The binder in this run, an antibody Fv, covers a patch of loops and strands on uS17, a protein of the small bacterial ribosomal subunit. The patch combines charged side chains, exposed backbone and a few hydrophobic spots. All structures and binding outcomes here come from computation, and none has been measured.

Target sequence: MSDKAKQMLQKSGISTFVGKVISDKMDKTVVVEVTRLFKHPVYGKVVKRTKNFKVHDEGNAAIVGDVVEFKECRPISKSKHATLIKVLPKS

Starting heavy and light chains: VH: EVQLQESGAELMKPGASVKISCKATGYTGRMPIQEWIKQRPGHSLEWIGEINLDRGKIYYNEKVKGKVTFTADASSNTAYMQLSSLTSEDSAVYYCARVYSAMQYWGQGTTLTVSS VL: DIELTQSPATLSVTPGDSVSLSCRASQSISIYLHWYQQKSHESPRLLIKYADILESGIPSRFSGSGSGTDFTLSINSVETEDFGVYFCQQSESLPKTFGGGTKLDIK

Backbone model:
């Protein structure tokens, strides 16, 4: 996601990401996979992009297979940090 | 809706031990992390520690090391905090709380009075 | 241990006033700062999580801001039910710690 798009989402009050938990091995930390599908405006070809985030889970609320909403920290520290907001229904 | 019910008020003598309970009811989803919080009159809130009710991992505040023991009974969905060797400094209201992202749900508090 | 310093200790206002409460951390805690309200003879209630996220069911007149070491809780147009004590709390590192509280009184 571009810096401009992130800024626009923050200004609109949309500052969260949604993804699927792929690892819950660490205490109070889950790994969340975010997949984006982009359609080229001219060619119509769908391009798939994935990114993994280490997401802080203070309550140990999420497990592998859950779909979660999380927030990325600003400013970003030496390690990229994000924080779990909630576990979405139908994980 | 999650509700946390703590045991009733306790009046204790110095040197005794007491066990405070915290029972969770209602739909919780997954919230295995439970906190214990102390509040003396005229003082702020003090974190005692936390327990993961699923995995059993415990963190104590170093200030209470040796005074406090956490246990839990999964069959009754109840957590316990035992305070030993009570002194007047232990007189306070004790809360349990459950964590989702912060301390979202709190018990009603258990008042402990230690008098000589 | 991370010390949280809240100011002012007491704030006397008339309903309808807008106020800001300060919480300063002794070292950076990123966004891991939460705000609670405690009314007389009640348990604390979560208002704001992660510096600026309003907890579900909390009126929109409450808002939070800040990151790092300086954090603010704002109440736009104080109502009579808002009087009580406000605590900040950090979860960046153990032990979790609370500020000393700000008492919001009616003037």
């Amino acid at each position: 996601m571009s810096d401009k798009a992130k800024q626009m989402l923050q200004k609109s009050g949309i500052s969260t990401f949604v993804g699927k938990v792929i690892s819950d091995k660490m205490d109070k930390t889950v790994v969340v996979e975010v997949t984006r599908l982009f359609k080229h405006p001219v060619y119509g070809k769908v391009v798939k992009r994935t990114k993994n985030f280490k997401v802080h889970d203070e309550g140990n609320a999420a497990i592998v297979g859950d779909v979660v909403e999380f927030k990325e920290c600003r400013p970003i520290s030496k390690s990229k940090h994000a924080t779990l907001i909630k576990v979405l229904p139908k994980s | 809706e999650v509700q946390l019910q703590e045991s009733g008020a306790e009046l204790m003598k110095p040197g005794a031990s007491v066990k405070i309970s915290c029972k969770a009811t209602g739909y919780t989803g997954r919230m295995p992390i439970q906190e214990w919080i102390k509040q003396r009159p005229g003082h702020s809130l003090e974190w005692i520690g936390e327990i993961n009710l699923d995995r059993g991992k415990i963190y104590y505040n170093e200030k209470v090391k040796g005074k406090v023991t956490f246990t839990a009974d999964a069959s009754s969905n109840t957590a316990y905090m035992q305070l030993s060797s009570l002194t007047s400094e232990d007189s306070a209201v004790y809360y349990c709380a459950r964590v989702y992202s912060a301390m979202q749900y709190w018990g009603q508090g258990t008042t402990l009075t230690v008098s000589s | 241990d991370i010390e949280l310093t809240q100011s002012p200790a007491t704030l006397s206002v008339t309903p309808g006033d807008s106020v800001s409460l300060s919480c300063r951390a002794s070292q950076s805690i990123s966004i891991y700062l939460h705000w609670y309200q405690q009314k007389s003879h009640e348990s604390p209630r979560l208002l704001i999580k992660y510096a600026d996220i309003l907890e579900s069911g909390i009126p929109s007149r409450f808002s939070g801001s800040g990151s790092g070491t300086d954090f603010t809780l704002s109440i736009n147009s104080v109502e009579t039910e808002d009087f009580g004590v406000y605590f900040c709390q950090q979860s960046e590192s153990l032990p979790k710690t609370f500020g000393g509280g700000t008492k919001l009184d009616i003037k």

Residues are numbered sequentially along each chain. At the start, the heavy chain lies along the target's Glu58 to Ile63 loop, with heavy Tyr100 reaching across to target Lys86 and Val87. The light chain meets target His56, Lys71, Cys73, Thr83 and Ile85. A script picks the replacements, applying each trial to the best design so far, the current lead.

## Trial 1: Heavy 32

Problem: With heavy Pro32Phe, is binding to the target tightened or loosened?

Solution: Loosened, by the look of the prediction. In CDR-H1, the proline rests against target Asn60, whereas phenylalanine only grazes Gly59 and Asn60. Light Tyr50 also loses contact with target Ile85. A compact, rigid residue seems to fit here better than a large aromatic one.

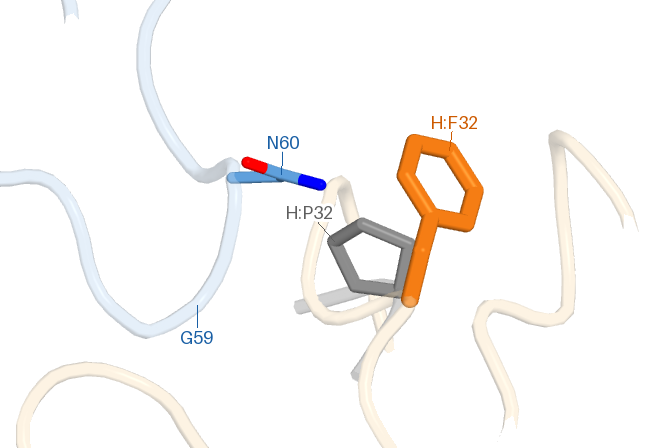
Heavy Pro32Phe beside target Gly59 and Asn60, with the old side chain gray, the new one orange and target residues blue. Each close-up shows one of several predicted models, with close polar atoms joined by dashes; the discussion ignores those that don't recur across predictions.

## Trial 2: Heavy 32 and light 53

Problem: Does heavy Pro32Asp + light Ile53Leu make the binder less sticky?

Solution: Yes, it is predicted to be far less sticky. Heavy Pro32 had packed against target Asn60, and light Ile53, in CDR-L2, had brushed Ile85. The variant cannot be placed reliably on the target, so there are no new contacts to interpret, and neither replacement can be blamed alone.

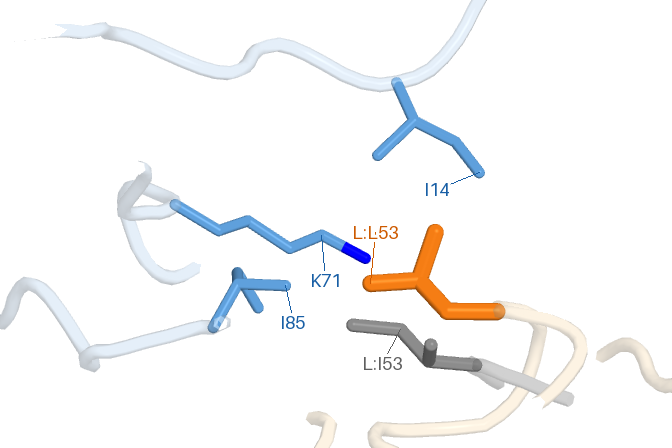
Light Ile53Leu with target Ile14, Lys71 and Ile85.

## Trial 3: Heavy 101

Problem: Is heavy Ser101Thr an improvement over the current lead?

Solution: Yes, a predicted improvement. The CDR-H3 serine hardly reaches target Glu58, while threonine packs against Ile85. Its extra methyl group plausibly supplies a small hydrophobic surface for that strand residue. Heavy Thr101 is carried forward.

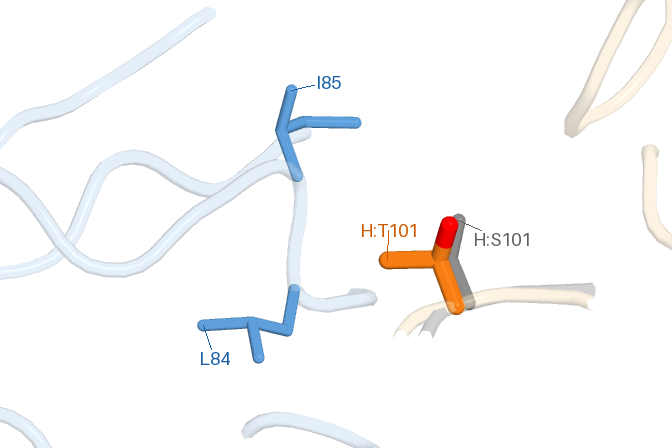
Heavy Ser101Thr near target Leu84 and Ile85.

## Trial 4: Light 30

Problem: If the binder carries light Ser30Tyr, does binding get stronger?

Solution: No, it is expected to stay about the same. The CDR-L1 serine skims target Cys73 and Arg74, and tyrosine settles against His81 instead. That contact brings no evident gain, so serine stays.

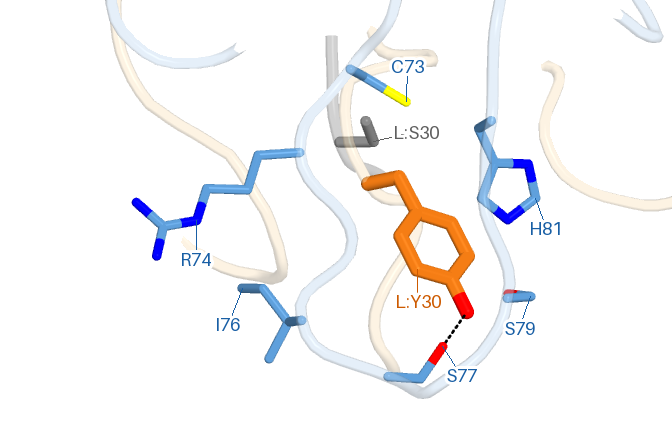
Light Ser30Tyr among target Cys73, Arg74, Ile76 and His81.

## Trial 5: Heavy 57

Problem: Is the heavy Lys57Arg version a better binder than the current lead?

Solution: No, they are modelled as on par. In CDR-H2, arginine sits more closely against target Asp27 than lysine does, but no salt bridge appears. Exchanging one positive side chain for another seems to matter little, and the lead is unchanged.

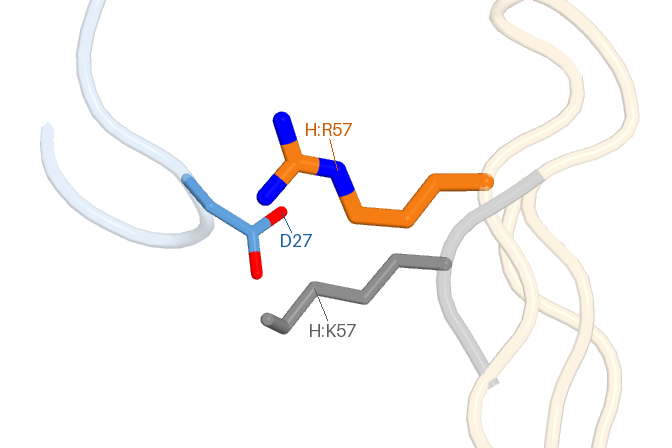
Heavy Lys57Arg beside target Asp27.

## Trial 6: Light 32 and 92

Problem: With light Tyr32Thr + Glu92Pro, does binding tighten or loosen?

Solution: It tightens, in the model. Light Tyr32 had lain against target Cys73 and Thr83, while light Glu92, in CDR-L3, had no steady partner. Now both threonine and proline pack against target Ile76, and proline also meets His56. Light Ser30 gains packing and a backbone hydrogen bond at target Arg74.

Compact, uncharged side chains may let the light chain nestle against this loop. The credit is shared, and both replacements join the lead.

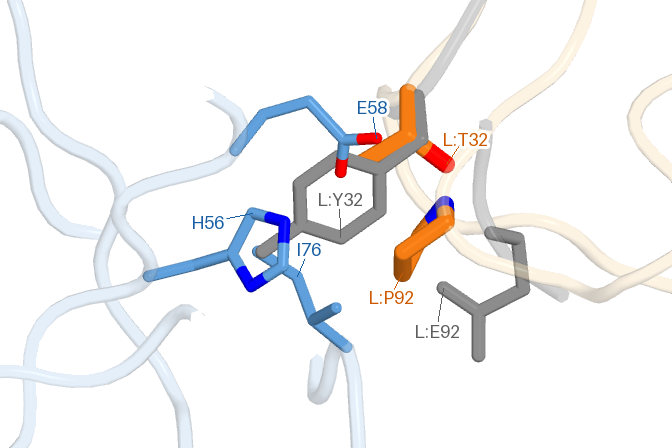
Light Tyr32Thr + Glu92Pro near target His56, Glu58 and Ile76, with the old binder laid onto the new pose.

## Trial 7: Heavy 29 and light 30

Problem: Does heavy Gly29Phe + light Ser30Tyr leave the binder less sticky?

Solution: Yes, less sticky, according to the prediction. Heavy position 29 has no steady target contact in either form. Light Tyr30 trades serine's hold on target Arg74 for packing on Pro75 and Ile76. Despite gains nearby, light Pro92 leaves target Ile76 and light Tyr50 loses its hydrogen bond to target Thr83. The pair is dropped without showing which replacement is responsible.

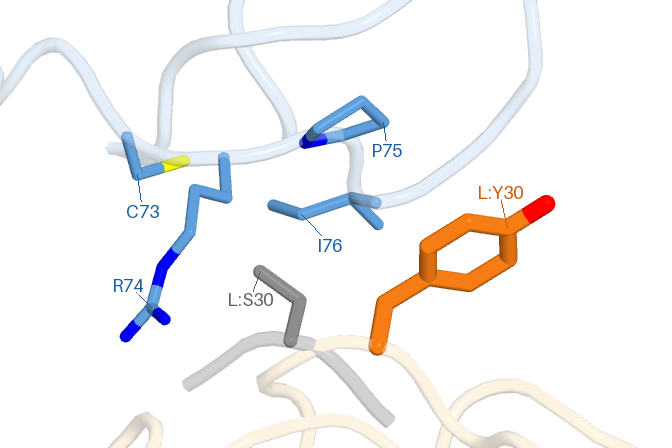
Light Ser30Tyr with target Cys73, Arg74, Pro75 and Ile76.

## Trial 8: Light 32 and 92

Problem: Does light Thr32Glu + Pro92Asp improve on the current lead?

Solution: No, it is a predicted step backward. Both positions lose their packing on target Ile76. Light Glu32 lands near the like charge of target Glu58, and light Asp92 finds no steady partner. Carboxylates appear poorly suited to a hydrophobic spot with an acidic neighbour.

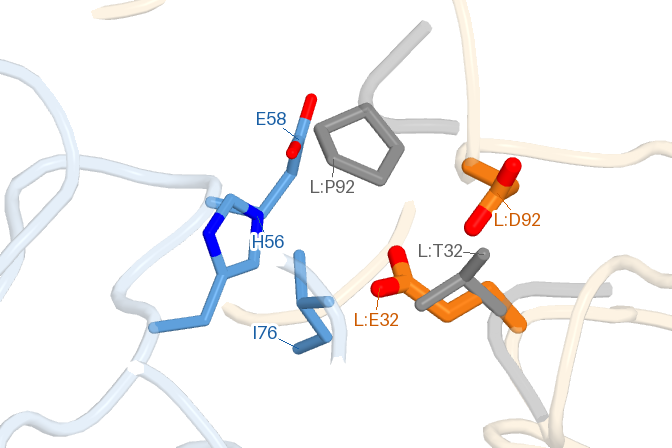
Light Thr32Glu + Pro92Asp near target His56, Glu58 and Ile76.

## Trial 9: Light 30

Problem: Would light Ser30Tyr alone strengthen the current lead's binding?

Solution: No, it is expected to weaken it. Tyrosine covers target Pro75, Ile76 and Ser77 but gives up serine's hydrogen bond to the Arg74 backbone. Other hydrogen bonds form, while heavy Arg55 and Tyr59 lose theirs to target Asp24 and Asp27. The replacement was neutral in trial 4, when serine had little to lose, which may explain the difference. Serine stays.

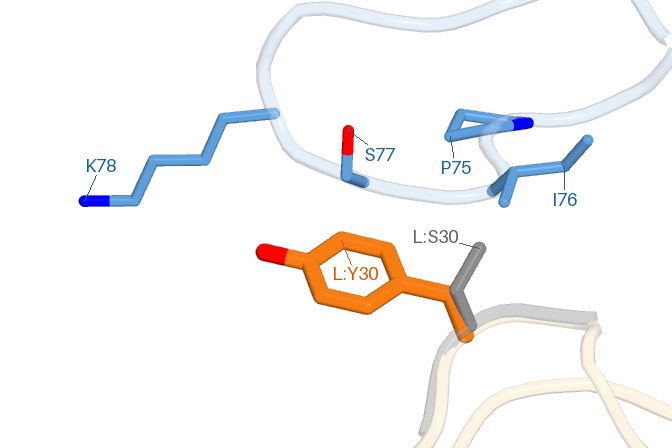
Light Ser30Tyr along target Pro75 to Lys78, with the old binder laid onto the new pose.

## Trial 10: Heavy 100 and light 50

Problem: Does heavy Tyr100Asp + light Tyr50Arg make a better binder?

Solution: No, a far poorer one by prediction. Heavy Asp100 keeps the backbone hydrogen bond with target Gly59, but loses tyrosine's packing on Ala61 and Lys86 and its bond to the Val87 backbone. In CDR-L2, light Arg50 still touches target Thr83, though its hydrogen bond moves from there to the Leu84 backbone. Light Thr32 also leaves target Ile76. Losing heavy Tyr100's reach is a likely cause, but this pair cannot isolate it.

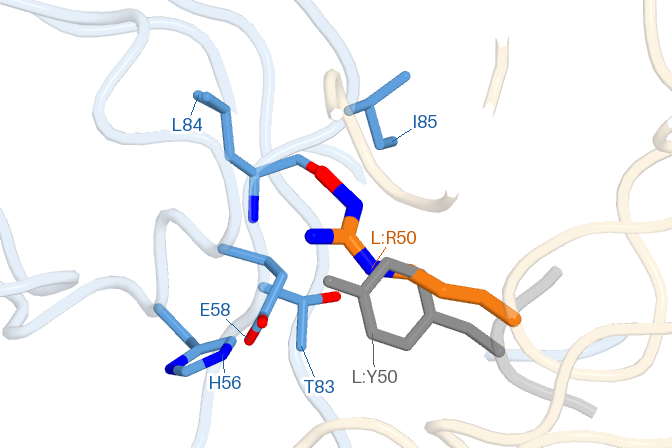
Light Tyr50Arg with target His56, Glu58, Thr83, Leu84 and Ile85.

## Trial 11: Heavy 55 and light 30

Problem: Does heavy Arg55Pro + light Ser30Thr tighten or loosen binding?

Solution: The prediction points to loosening. In CDR-H2, proline cannot reproduce arginine's hydrogen bond to the target Asp24 backbone. Light Thr30 loses serine's bond at target Arg74 and only brushes Pro75 and Ile76. New packing between heavy Thr101 and target Leu84 apparently does not compensate.

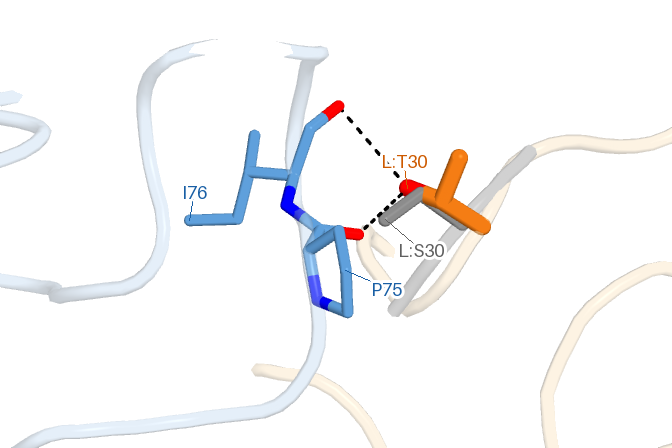
Light Ser30Thr near target Pro75 and Ile76, with the old binder laid onto the new pose.

## Trial 12: Light 51

Problem: With light Ala51Asp, does the binder become less sticky?

Solution: No, it is computed to be about equally sticky. Neither alanine nor aspartate at this CDR-L2 position has a steady target contact, so the new charge has no partner. The lead keeps alanine.

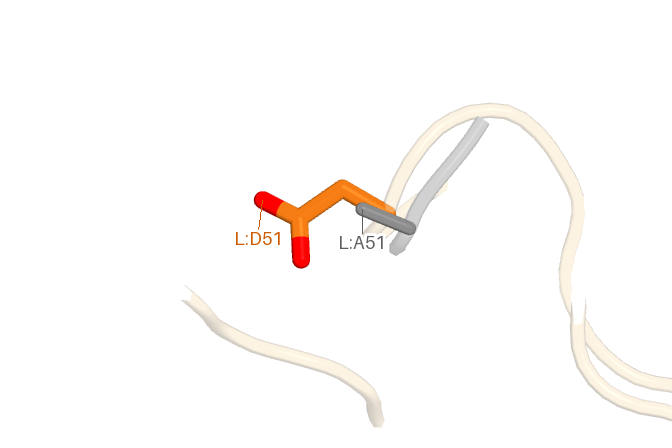
Light Ala51Asp, with no target residue close enough to be drawn.

## Trial 13: Heavy 54 and light 92

Problem: Is heavy Asp54Val + light Pro92Asp an improvement?

Solution: No, the model makes it a step backward. Heavy position 54 has no steady target contact before or after. Light Asp92 just skims target Ile76, where proline had packed against both it and His56, and light Tyr50 loses its bond to target Thr83. As in trial 8, losing the proline is a plausible cause, though it is not tested alone.

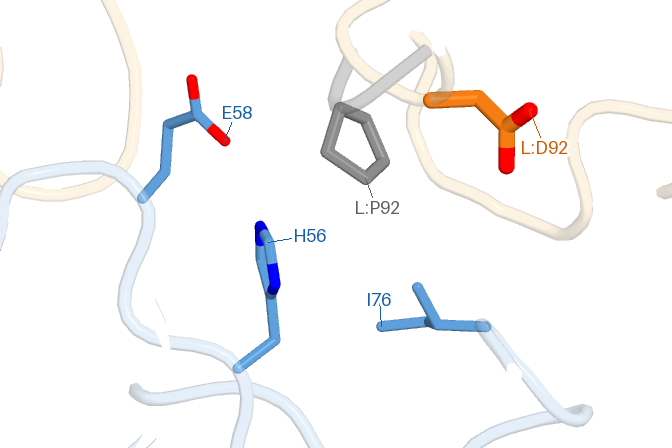
Light Pro92Asp near target His56, Glu58 and Ile76.

## Trial 14: Light 30 and 51

Problem: If the binder carries light Ser30Tyr + Ala51Asp, does binding get stronger?

Solution: Yes, it is predicted to get stronger. Light Tyr30 exchanges serine's contacts at target Arg74 for packing along Pro75, Ile76, Ser77 and Lys78. Light Asp51, where alanine had no partner, forms a salt bridge with Arg74, which also engages light Ser28 and Thr32. Some contacts go, including heavy Arg55's bond to target Asp24.

On this same lead, tyrosine alone fared worse and aspartate alone was neutral. A reasonable inference is that tyrosine shifts the fit so that Arg74 comes within reach, and aspartate then secures it. Both are carried forward.

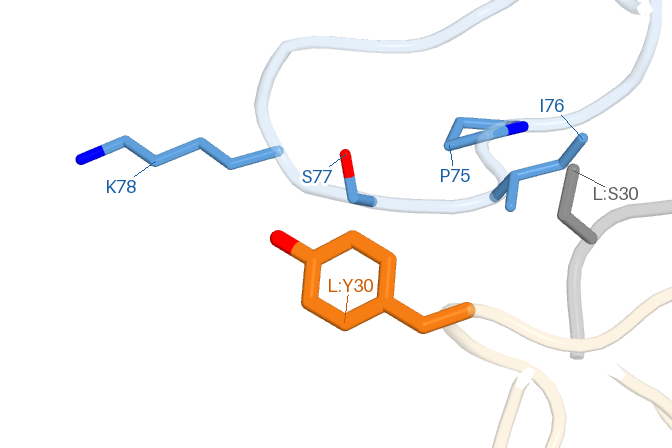
Light Ser30Tyr along target Pro75 to Lys78, with the old binder laid onto the new pose.

## Trial 15: Heavy 33 and light 30

Problem: Is the heavy Ile33Gln + light Tyr30Gly version a better binder?

Solution: No, it is predicted to be poorer. In CDR-H1, glutamine retains isoleucine's packing on target Gly59 and Asn60 and adds a hydrogen bond to Asn60. Light Gly30, however, abandons the Pro75 to Lys78 stretch and hardly touches Arg74, which also loses its bond to light Ser28. Those losses probably outweigh the gains, and the lead stands.

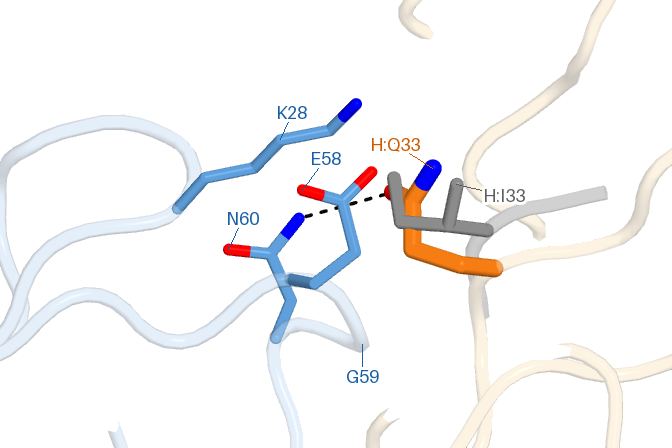
Heavy Ile33Gln with target Lys28, Glu58, Gly59 and Asn60.

## The best design

The best design comes from trial 14 and carries heavy Ser101Thr with light Ser30Tyr + Tyr32Thr + Ala51Asp + Glu92Pro. Its modelled interface is confident, and it is predicted to bind far better than the start.

Final heavy and light chains: VH: EVQLQESGAELMKPGASVKISCKATGYTGRMPIQEWIKQRPGHSLEWIGEINLDRGKIYYNEKVKGKVTFTADASSNTAYMQLSSLTSEDSAVYYCARVYTAMQYWGQGTTLTVSS VL: DIELTQSPATLSVTPGDSVSLSCRASQSIYITLHWYQQKSHESPRLLIKYDDILESGIPSRFSGSGSGTDFTLSINSVETEDFGVYFCQQSPSLPKTFGGGTKLDIK

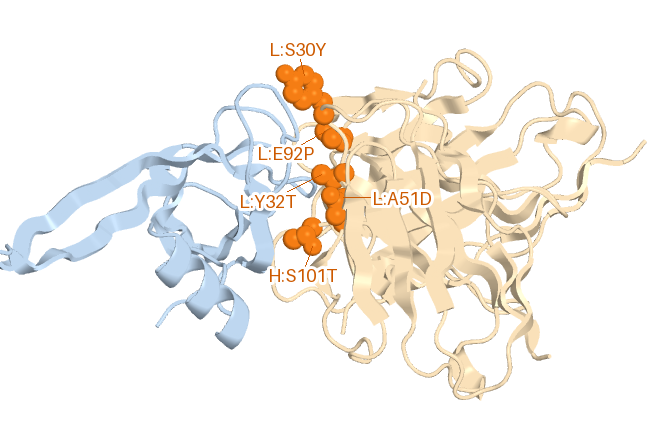
The final complex, with the target pale blue, the binder pale orange and side chains that differ from the start as orange spheres.

## What this target wants

On the heavy chain, the predictions favor keeping the contacts along the target's Glu58 to Ile63 loop: Arg30, a compact Pro32, Ile33, Val99 and the long aromatic reach of Tyr100. Heavy Thr101 adds modest hydrophobic packing against target Leu84 and Ile85.

On the light chain, they favor small, uncharged Thr32 and Pro92 around target Ile76, with Tyr50 against His56, Ile76 and Thr83. Light Tyr30 along Pro75 to Lys78 is favored when paired with an acidic Asp51 for target Arg74. Complementary charges complete the interface, with heavy Glu50 at target Lys28, light Asp52 at target Lys71 and light Lys96 at target Glu58.

The predictions disfavor a bulky ring at heavy 32, and light Tyr30 without its aspartate partner. On evidence from paired replacements only, they also argue against acidic side chains at light 32 and 92 or heavy 32 and 100, and against stripping light 30 to glycine.